A surface that mixes greasy side chains, scattered charges and exposed backbone asks a binder to cover hydrocarbon without leaving polar groups stranded. That was the problem posed by this site, made of strands and neighbouring helical surface, on a DUF503 domain-containing protein from Chloroflexota. The binder was a nanobody. All structures and binding effects described here were computed, and none were measured.

Target sequence: MPIGSALVELEIPASNSLKDKRRVVKSVIARLRHRYNLAVAEVDSLDEWHRATIMLVTVANSSGYAHGLLEKAVDDLASWRLDCVIAAYEIEIW

Starting nanobody: QVQLVESGGGLVQPGRSLRLSCAASGYSFRIAYMAWYRQAPGKQRELVASIELGDITNYADSVKGRFTISRDNGKNTVYLQMNSLKPEDTAVYYCNVVLNRYWGQGTQVTVSS

Predicted starting complex, target first:
């Protein structure tokens, strides 16, 4: 029973406060949850003004589907232009 | 951890070209953001060009139309093609990946008669 995760490092260069960062991160998380059947949370860098680490998780009955869903989600996030930059990411299937 | 190896700097005459390369190696993640910065003596480090996921590029106004950033994802390498070089482009050029996270050692570019 494959579980897929994507760990995504975001930079928010225009942020001037923790509140600004969290507003952008909340927007990212909300859009991902709305568009996809994903569990999404900020999991690291919680007190940083310009950086957030989010994790996306899905469960599927095939590894290819789980991986493809996560790749699509990362690509869509990049295309949405939500005042953040994807700096790096890693997808794992369990 | 990420290692960055820069090459291509040197001394050239005004109007000439140089091509900078930066090869990144690392484990377990995909680098989505790559960039070139430069720092002239007595000045602050400034962004020259960046390339994001989906090959979205940005350039400093001072280099638009003269410099081109590109990447080869198969080699984890970012390039800076620098055409029509001016003395004002003289600086140490730094490779940056994962937006402000990992930096190369820098390569000197000198544009002078």
């Amino acid at each position: 029973m494959p579980i897929g995760s994507a760990l995504v490092e975001l930079e928010i260069p225009a942020s001037n406060s923790l509140k600004d960062k969290r507003r952008v991160v909340k927007s990212v998380i909300a859009r991902l949850r709305h568009r996809y059947n994903l569990a999404v949370a900020e999991v690291d860098s919680l007190d940083e003004w310009h950086r957030a680490t989010i994790m996306l998780v899905t469960v599927a009955n095939s590894s290819g589907y789980a991986h493809g869903l996560l790749e699509k989600a990362v690509d869509d996030l990049a295309s949405w232009r939500l005042d953040c930059v994807i700096a790096a990411y890693e997808i794992e299937i369990w | 951890q990420v290692q960055l190896v820069e090459s291509g700097g040197g001394l050239v005459q005004p109007g000439r070209s140089l091509r900078l390369s930066c090869a990144a190696s690392g484990y377990s993640f995909r680098i989505a953001y790559m960039a070139w910065y430069r720092q002239a003596p007595g000045k602050q480090r400034e962004l020259v060009a960046s390339i994001e996921l989906g090959d979205i590029t940005n350039y400093a106004d001072s280099v638009k139309g003269r410099f081109t950033i590109s990447r080869d994802n198969g080699k984890n390498t970012v390039y800076l093609q620098m055409n029509s070089l001016k003395p004002e482009d003289t600086a140490v050029y730094y490779c940056n990946v994962v937006l402000n996270r990992y930096w190369g050692q820098g390569t000197q570019v000198t544009v002078s008669s």

Residues are numbered sequentially along each chain, without an antibody numbering scheme. In the starting model, CDR1 lay along a target strand: binder R30 made a backbone hydrogen bond with target Y89 and a salt bridge with target E71, while binder A32 and Y33 paired with the backbone of target A87. CDR2 reached toward the helical surface, and CDR3 lay over the strands. Each variant was built on the best design so far, called the template, and compared with it.

G54L put a side chain on a CDR2 glycine that had no consistent contact with the target. The change was predicted to be advantageous, and it entered the template. The new leucine rested on target D75, A78 and S79, and binder L53 gained contact with target I86. Leucine probably helped by covering helical surface that glycine could not reach.

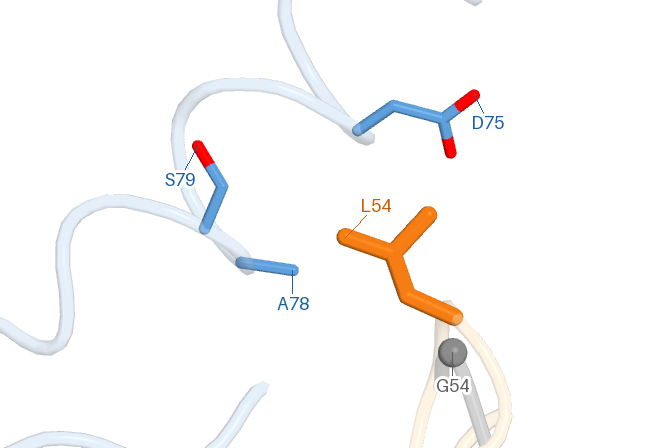
G54L near target D75, A78 and S79, with the old residue in gray, the new side chain in orange and target residues in blue. Here and below, any dashes link polar atoms that lie close in one sampled model; some don't hold up in repeat predictions, and the text doesn't count them.

Next door, L53F replaced a leucine nestled against target A78, I86 and Y89. The predicted effect was strongly negative. The complex could not be modelled with confidence, so there were no new contacts to read. A rigid ring may simply not fit this space between helix and strand.

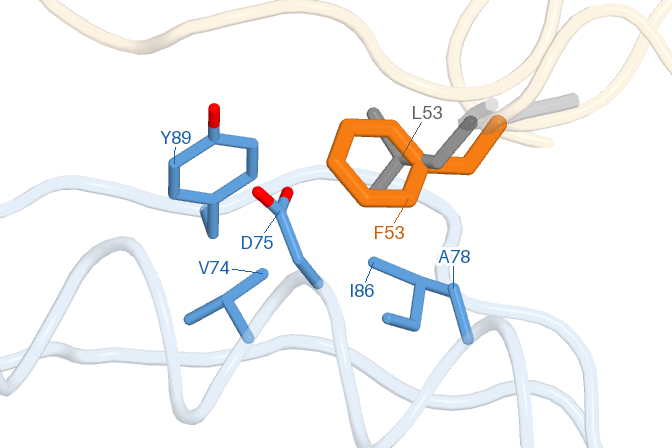
L53F with target V74, D75, A78, I86 and Y89.

In CDR1, Y33N shortened a tyrosine that lay against target V85 and A87 and bonded to the A87 backbone. This was predicted to be severely damaging, and no reliable binding arrangement emerged. Asparagine has the same backbone groups, which suggests that the missing ring was the trouble.

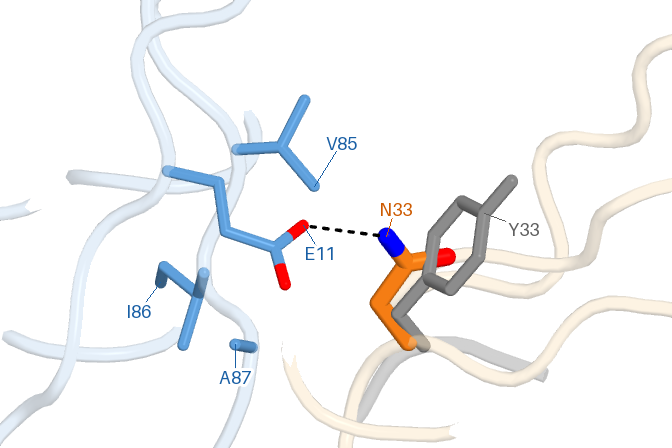
Y33N with target E11, V85, I86 and A87.

F29R exchanged a CDR1 phenylalanine resting on target A88 for an arginine. The predicted effect was strongly positive, and the change was kept. R29 stretched across target L7, E9 and E90 and formed a salt bridge with E9. Binder Y27 also gained a hydrogen bond to E9, while binder V98 lost touch with target A88. Arginine likely suited this acidic patch because it offers both a hydrocarbon stem for packing and a positive tip.

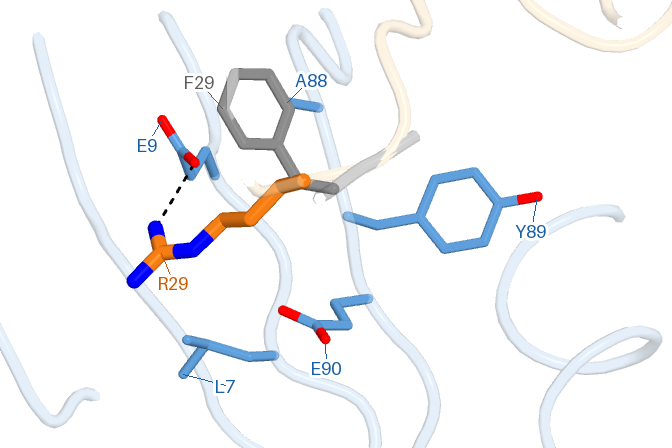
F29R with target L7, E9, A88, Y89 and E90.

I31S altered a CDR1 isoleucine that only grazed target A87 and A88. It was predicted to be highly damaging. Serine grazed the same residues, and binder R101 stopped packing against target R51, which hardly explains so large an effect. The isoleucine may have supported the shape of its own loop.

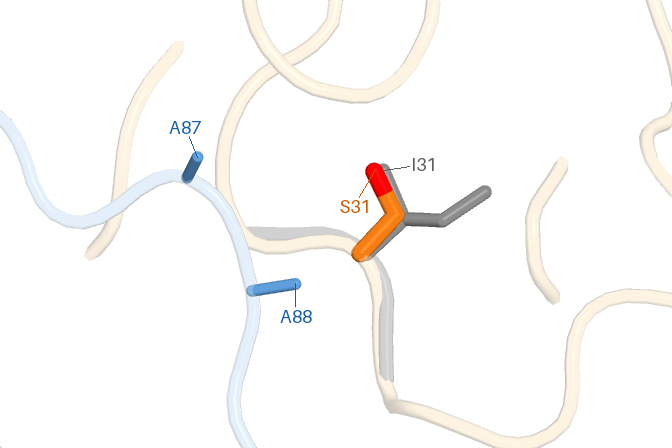
I31S with target A87 and A88.

In CDR3, R101I removed an arginine in mixed surroundings: it formed a salt bridge with target E9 but also pressed against the like-charged target R51. The predicted effect was negative. Isoleucine still packed on R51, and binder V98 regained target A88, but the salt bridge vanished along with the hydrogen bond from binder Y27 to E9. Relieving the repulsion apparently did not pay for those losses.

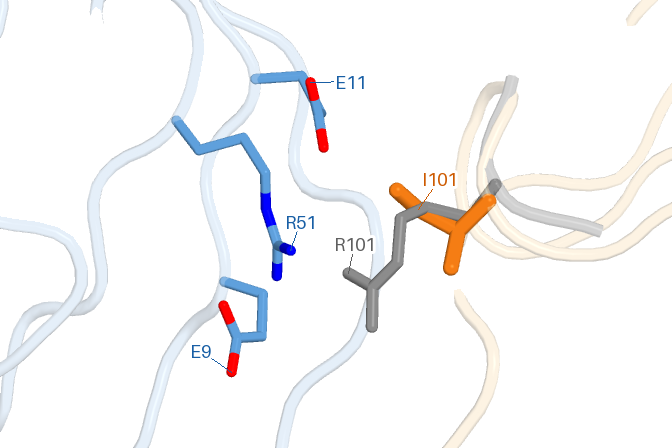
R101I with target E9, E11 and R51.

R101L swapped the same arginine, with its links to target E9 and R51, for leucine. This too was predicted to be damaging, so R101 stayed. Leucine merely brushed R51. Similar results from differently shaped hydrophobic side chains pointed to the lost charge as the likely cause.

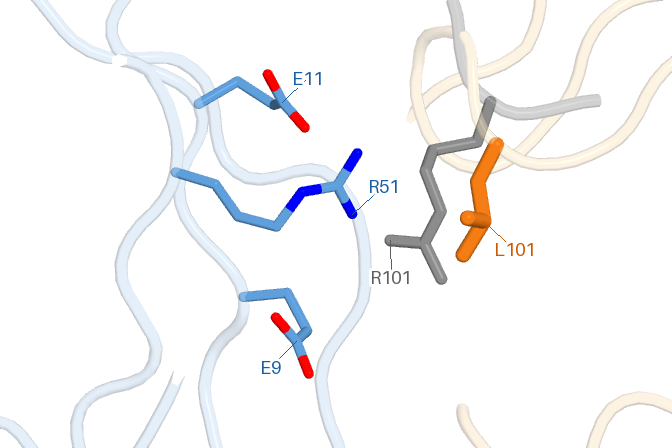
R101L with target E9, E11 and R51.

A32Y enlarged a CDR1 alanine that sat against target I86 and A87 and hydrogen-bonded to the A87 backbone. The predicted effect was heavily negative. No trustworthy model of the complex resulted. Where backbones approach this closely, there is probably no room for a tyrosine.

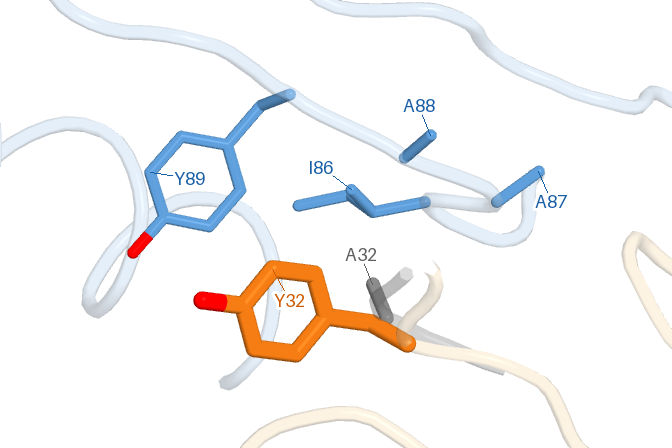
A32Y with target I86, A87, A88 and Y89.

L99F placed a ring in CDR3 where leucine had touched target E11 and V85. This variant was predicted to be advantageous and became the template. Phenylalanine kept those contacts and extended to target P13, while binder R101 added a salt bridge with target E11. Aromatic rings often pack well against proline, and the broader coverage plausibly contributed.

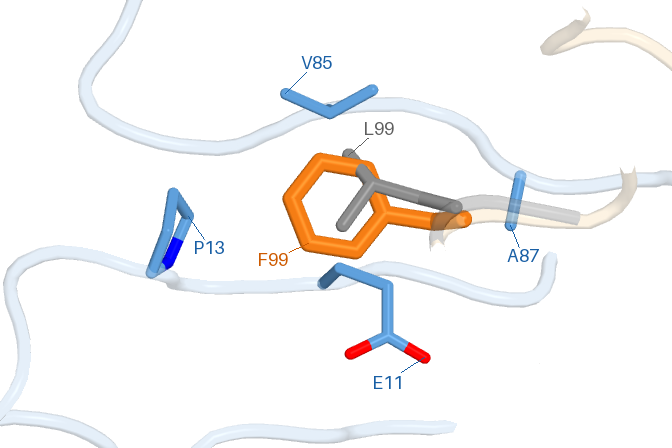
L99F with target E11, P13, V85 and A87.

F99P then replaced that phenylalanine, spanning target E11, P13 and V85, with proline. The change was predicted to be damaging. Proline touched target E11 and A87 but reached neither P13 nor V85. Lost coverage was a likely reason, though proline may also have constrained the loop.

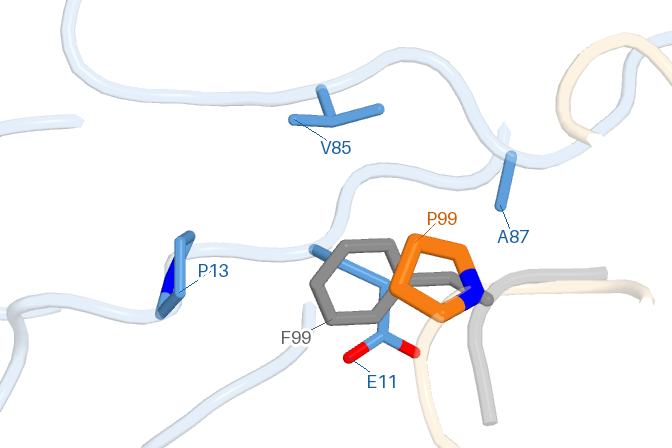
F99P with target E11, P13, V85 and A87.

A32V added modest bulk to the alanine lying against target I86 and A87. Its predicted effect was negative. Valine kept the backbone bond and reached target Y89, but binder L53 traded target I86 for V74, and binder Y27 lost its packing on target A88. Even this small enlargement seemed to displace neighbours, consistent with the larger penalty for tyrosine.

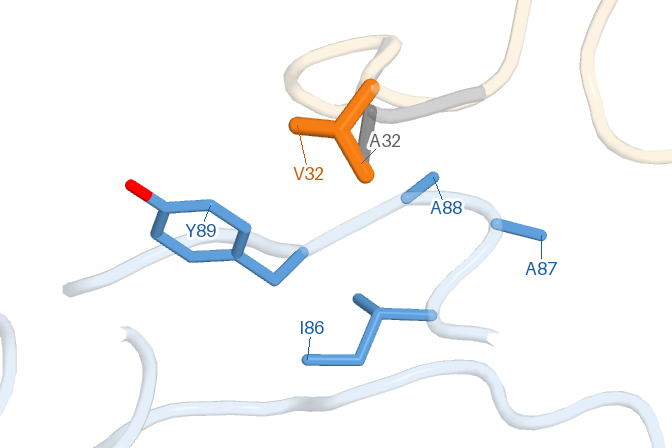
A32V with target I86, A87, A88 and Y89.

In CDR2, E52D shortened a glutamate that, in this template, formed a salt bridge with target R81 and packed on target V85. The variant was predicted to be damaging. Aspartate held the bridge but left V85, while binder R29 and L53 lost contact with target L7 and I86, respectively. Glutamate's extra carbon probably let it pair its charge and pack at the same time.

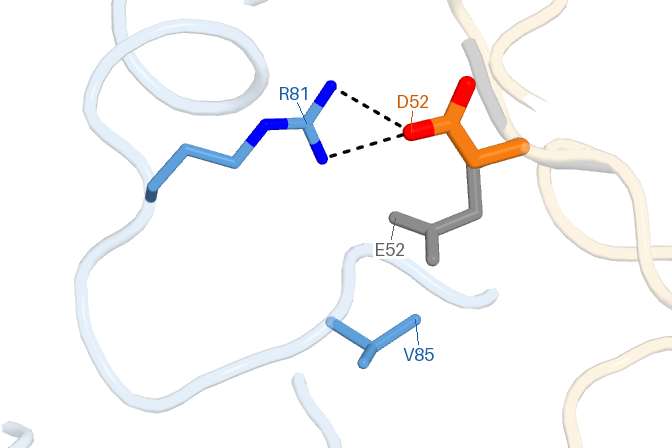
E52D with target R81 and V85.

N100D introduced a negative charge at a CDR3 asparagine with no lasting target contact. It was predicted to be tolerated, with no clear gain, and was not adopted. Aspartate formed a salt bridge with target R51 but also sat near target E11. Attraction and repulsion may have cancelled.

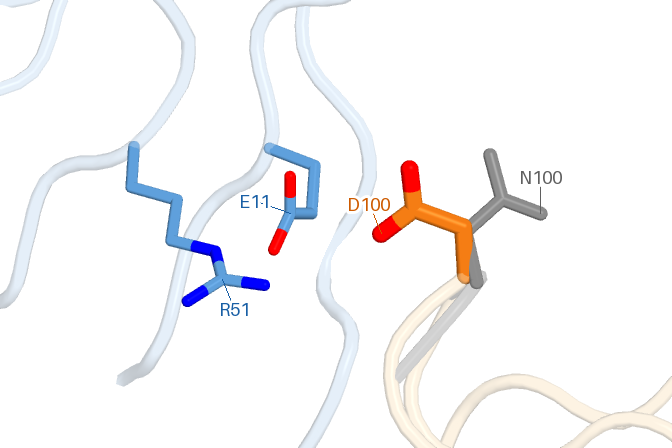
N100D with target E11 and R51.

R101K offered a different positive side chain where arginine now bridged to target E9 and E11, close to target R51. The predicted effect was neutral, and the template kept arginine. Lysine retained the E9 bridge but lost both the E11 bridge and the close approach to R51. Alongside the isoleucine and leucine variants, this suggested that a positive charge reaching E9 mattered more than arginine's particular shape.

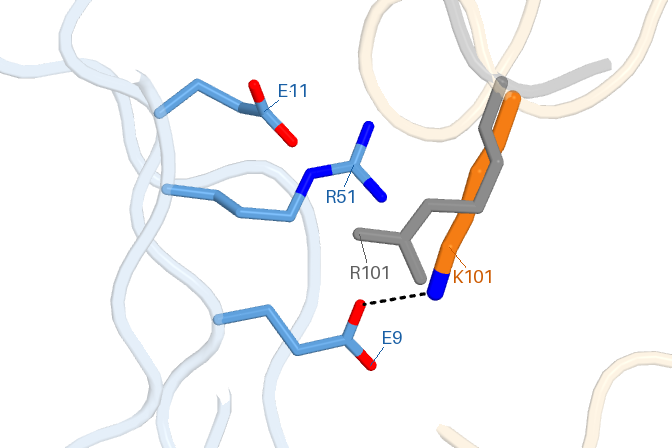
R101K with target E9, E11 and R51.

L54Y substituted tyrosine for the CDR2 leucine, which by then rested on target D75 and S79. The predicted effect was negative. Tyrosine touched the same residues, so the contacts did not explain the difference. Leucine may have fitted the helix surface more comfortably than a large, flat ring.

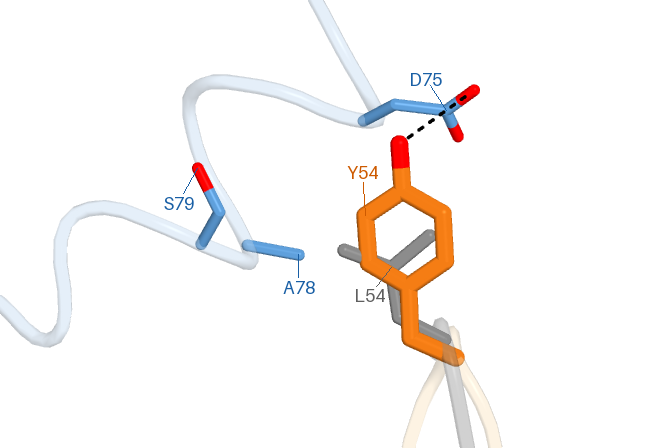
L54Y with target D75, A78 and S79.

F99Y added a hydroxyl to the ring covering target E11, P13 and V85. The change was predicted to be tolerated but no improvement, so phenylalanine remained. Tyrosine made the same contacts, suggesting that the ring did the work and the hydroxyl mattered little.

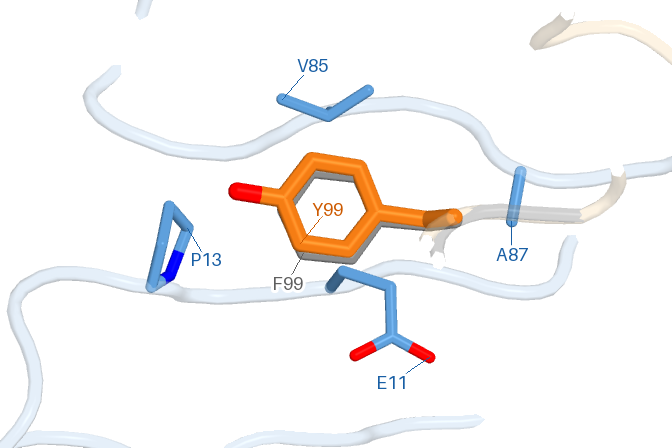
F99Y with target E11, P13, V85 and A87.

Y33Q put glutamine in place of the CDR1 tyrosine that packed on target V85 and bonded to the backbone of target A87. It was predicted to be very damaging. The backbone bond survived, but the V85 packing did not. Binder F99 shifted from target P13 toward A87, binder V98 lost A87, and binder R101 lost its bridge to target E11. With the asparagine result, this suggested that the ring both covered the strand and helped position CDR3.

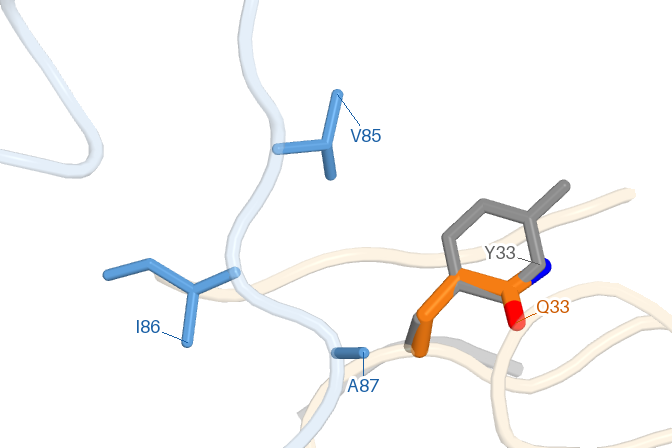
Y33Q with target V85, I86 and A87.

The best design overall was G54L+F29R+L99F. Its interface was modelled with confidence, and it was predicted to bind far better than the starting nanobody.

Final nanobody: QVQLVESGGGLVQPGRSLRLSCAASGYSRRIAYMAWYRQAPGKQRELVASIELLDITNYADSVKGRFTISRDNGKNTVYLQMNSLKPEDTAVYYCNVVFNRYWGQGTQVTVSS

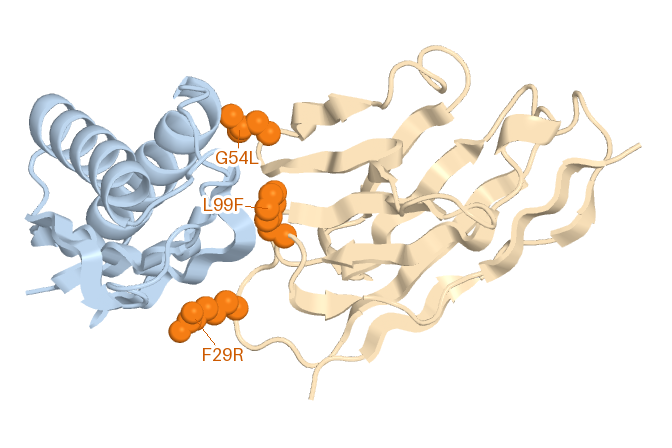
The whole final complex, with the target in pale blue, the binder in pale orange and the side chains that differ from the start as orange spheres.

For this target, the predictions favor a binder whose CDR1 pairs with the backbone of target A87 and Y89. That core prefers a small alanine at binder position 32, the tyrosine ring at 33 and isoleucine over serine at 31. Binder R30 also contributes contacts with target E71 and Y89, though it was never varied. The acidic patch around target E9 favors arginine at binder 29 and either arginine or lysine at 101, despite the nearby target R51. Target P13 and V85 favor an aromatic ring at binder 99, while the helical side favors leucines at binder 53 and 54, with glutamate at 52 reaching both target R81 and V85.

The predictions argue against extra bulk at binder 32, aromatic rings at 53 or 54, amide side chains at 33, a shorter acid at 52, proline at 99 and hydrophobic replacements at 101. An acid at binder 100, where its new salt bridge comes with a like-charged neighbour, is expected to offer no gain.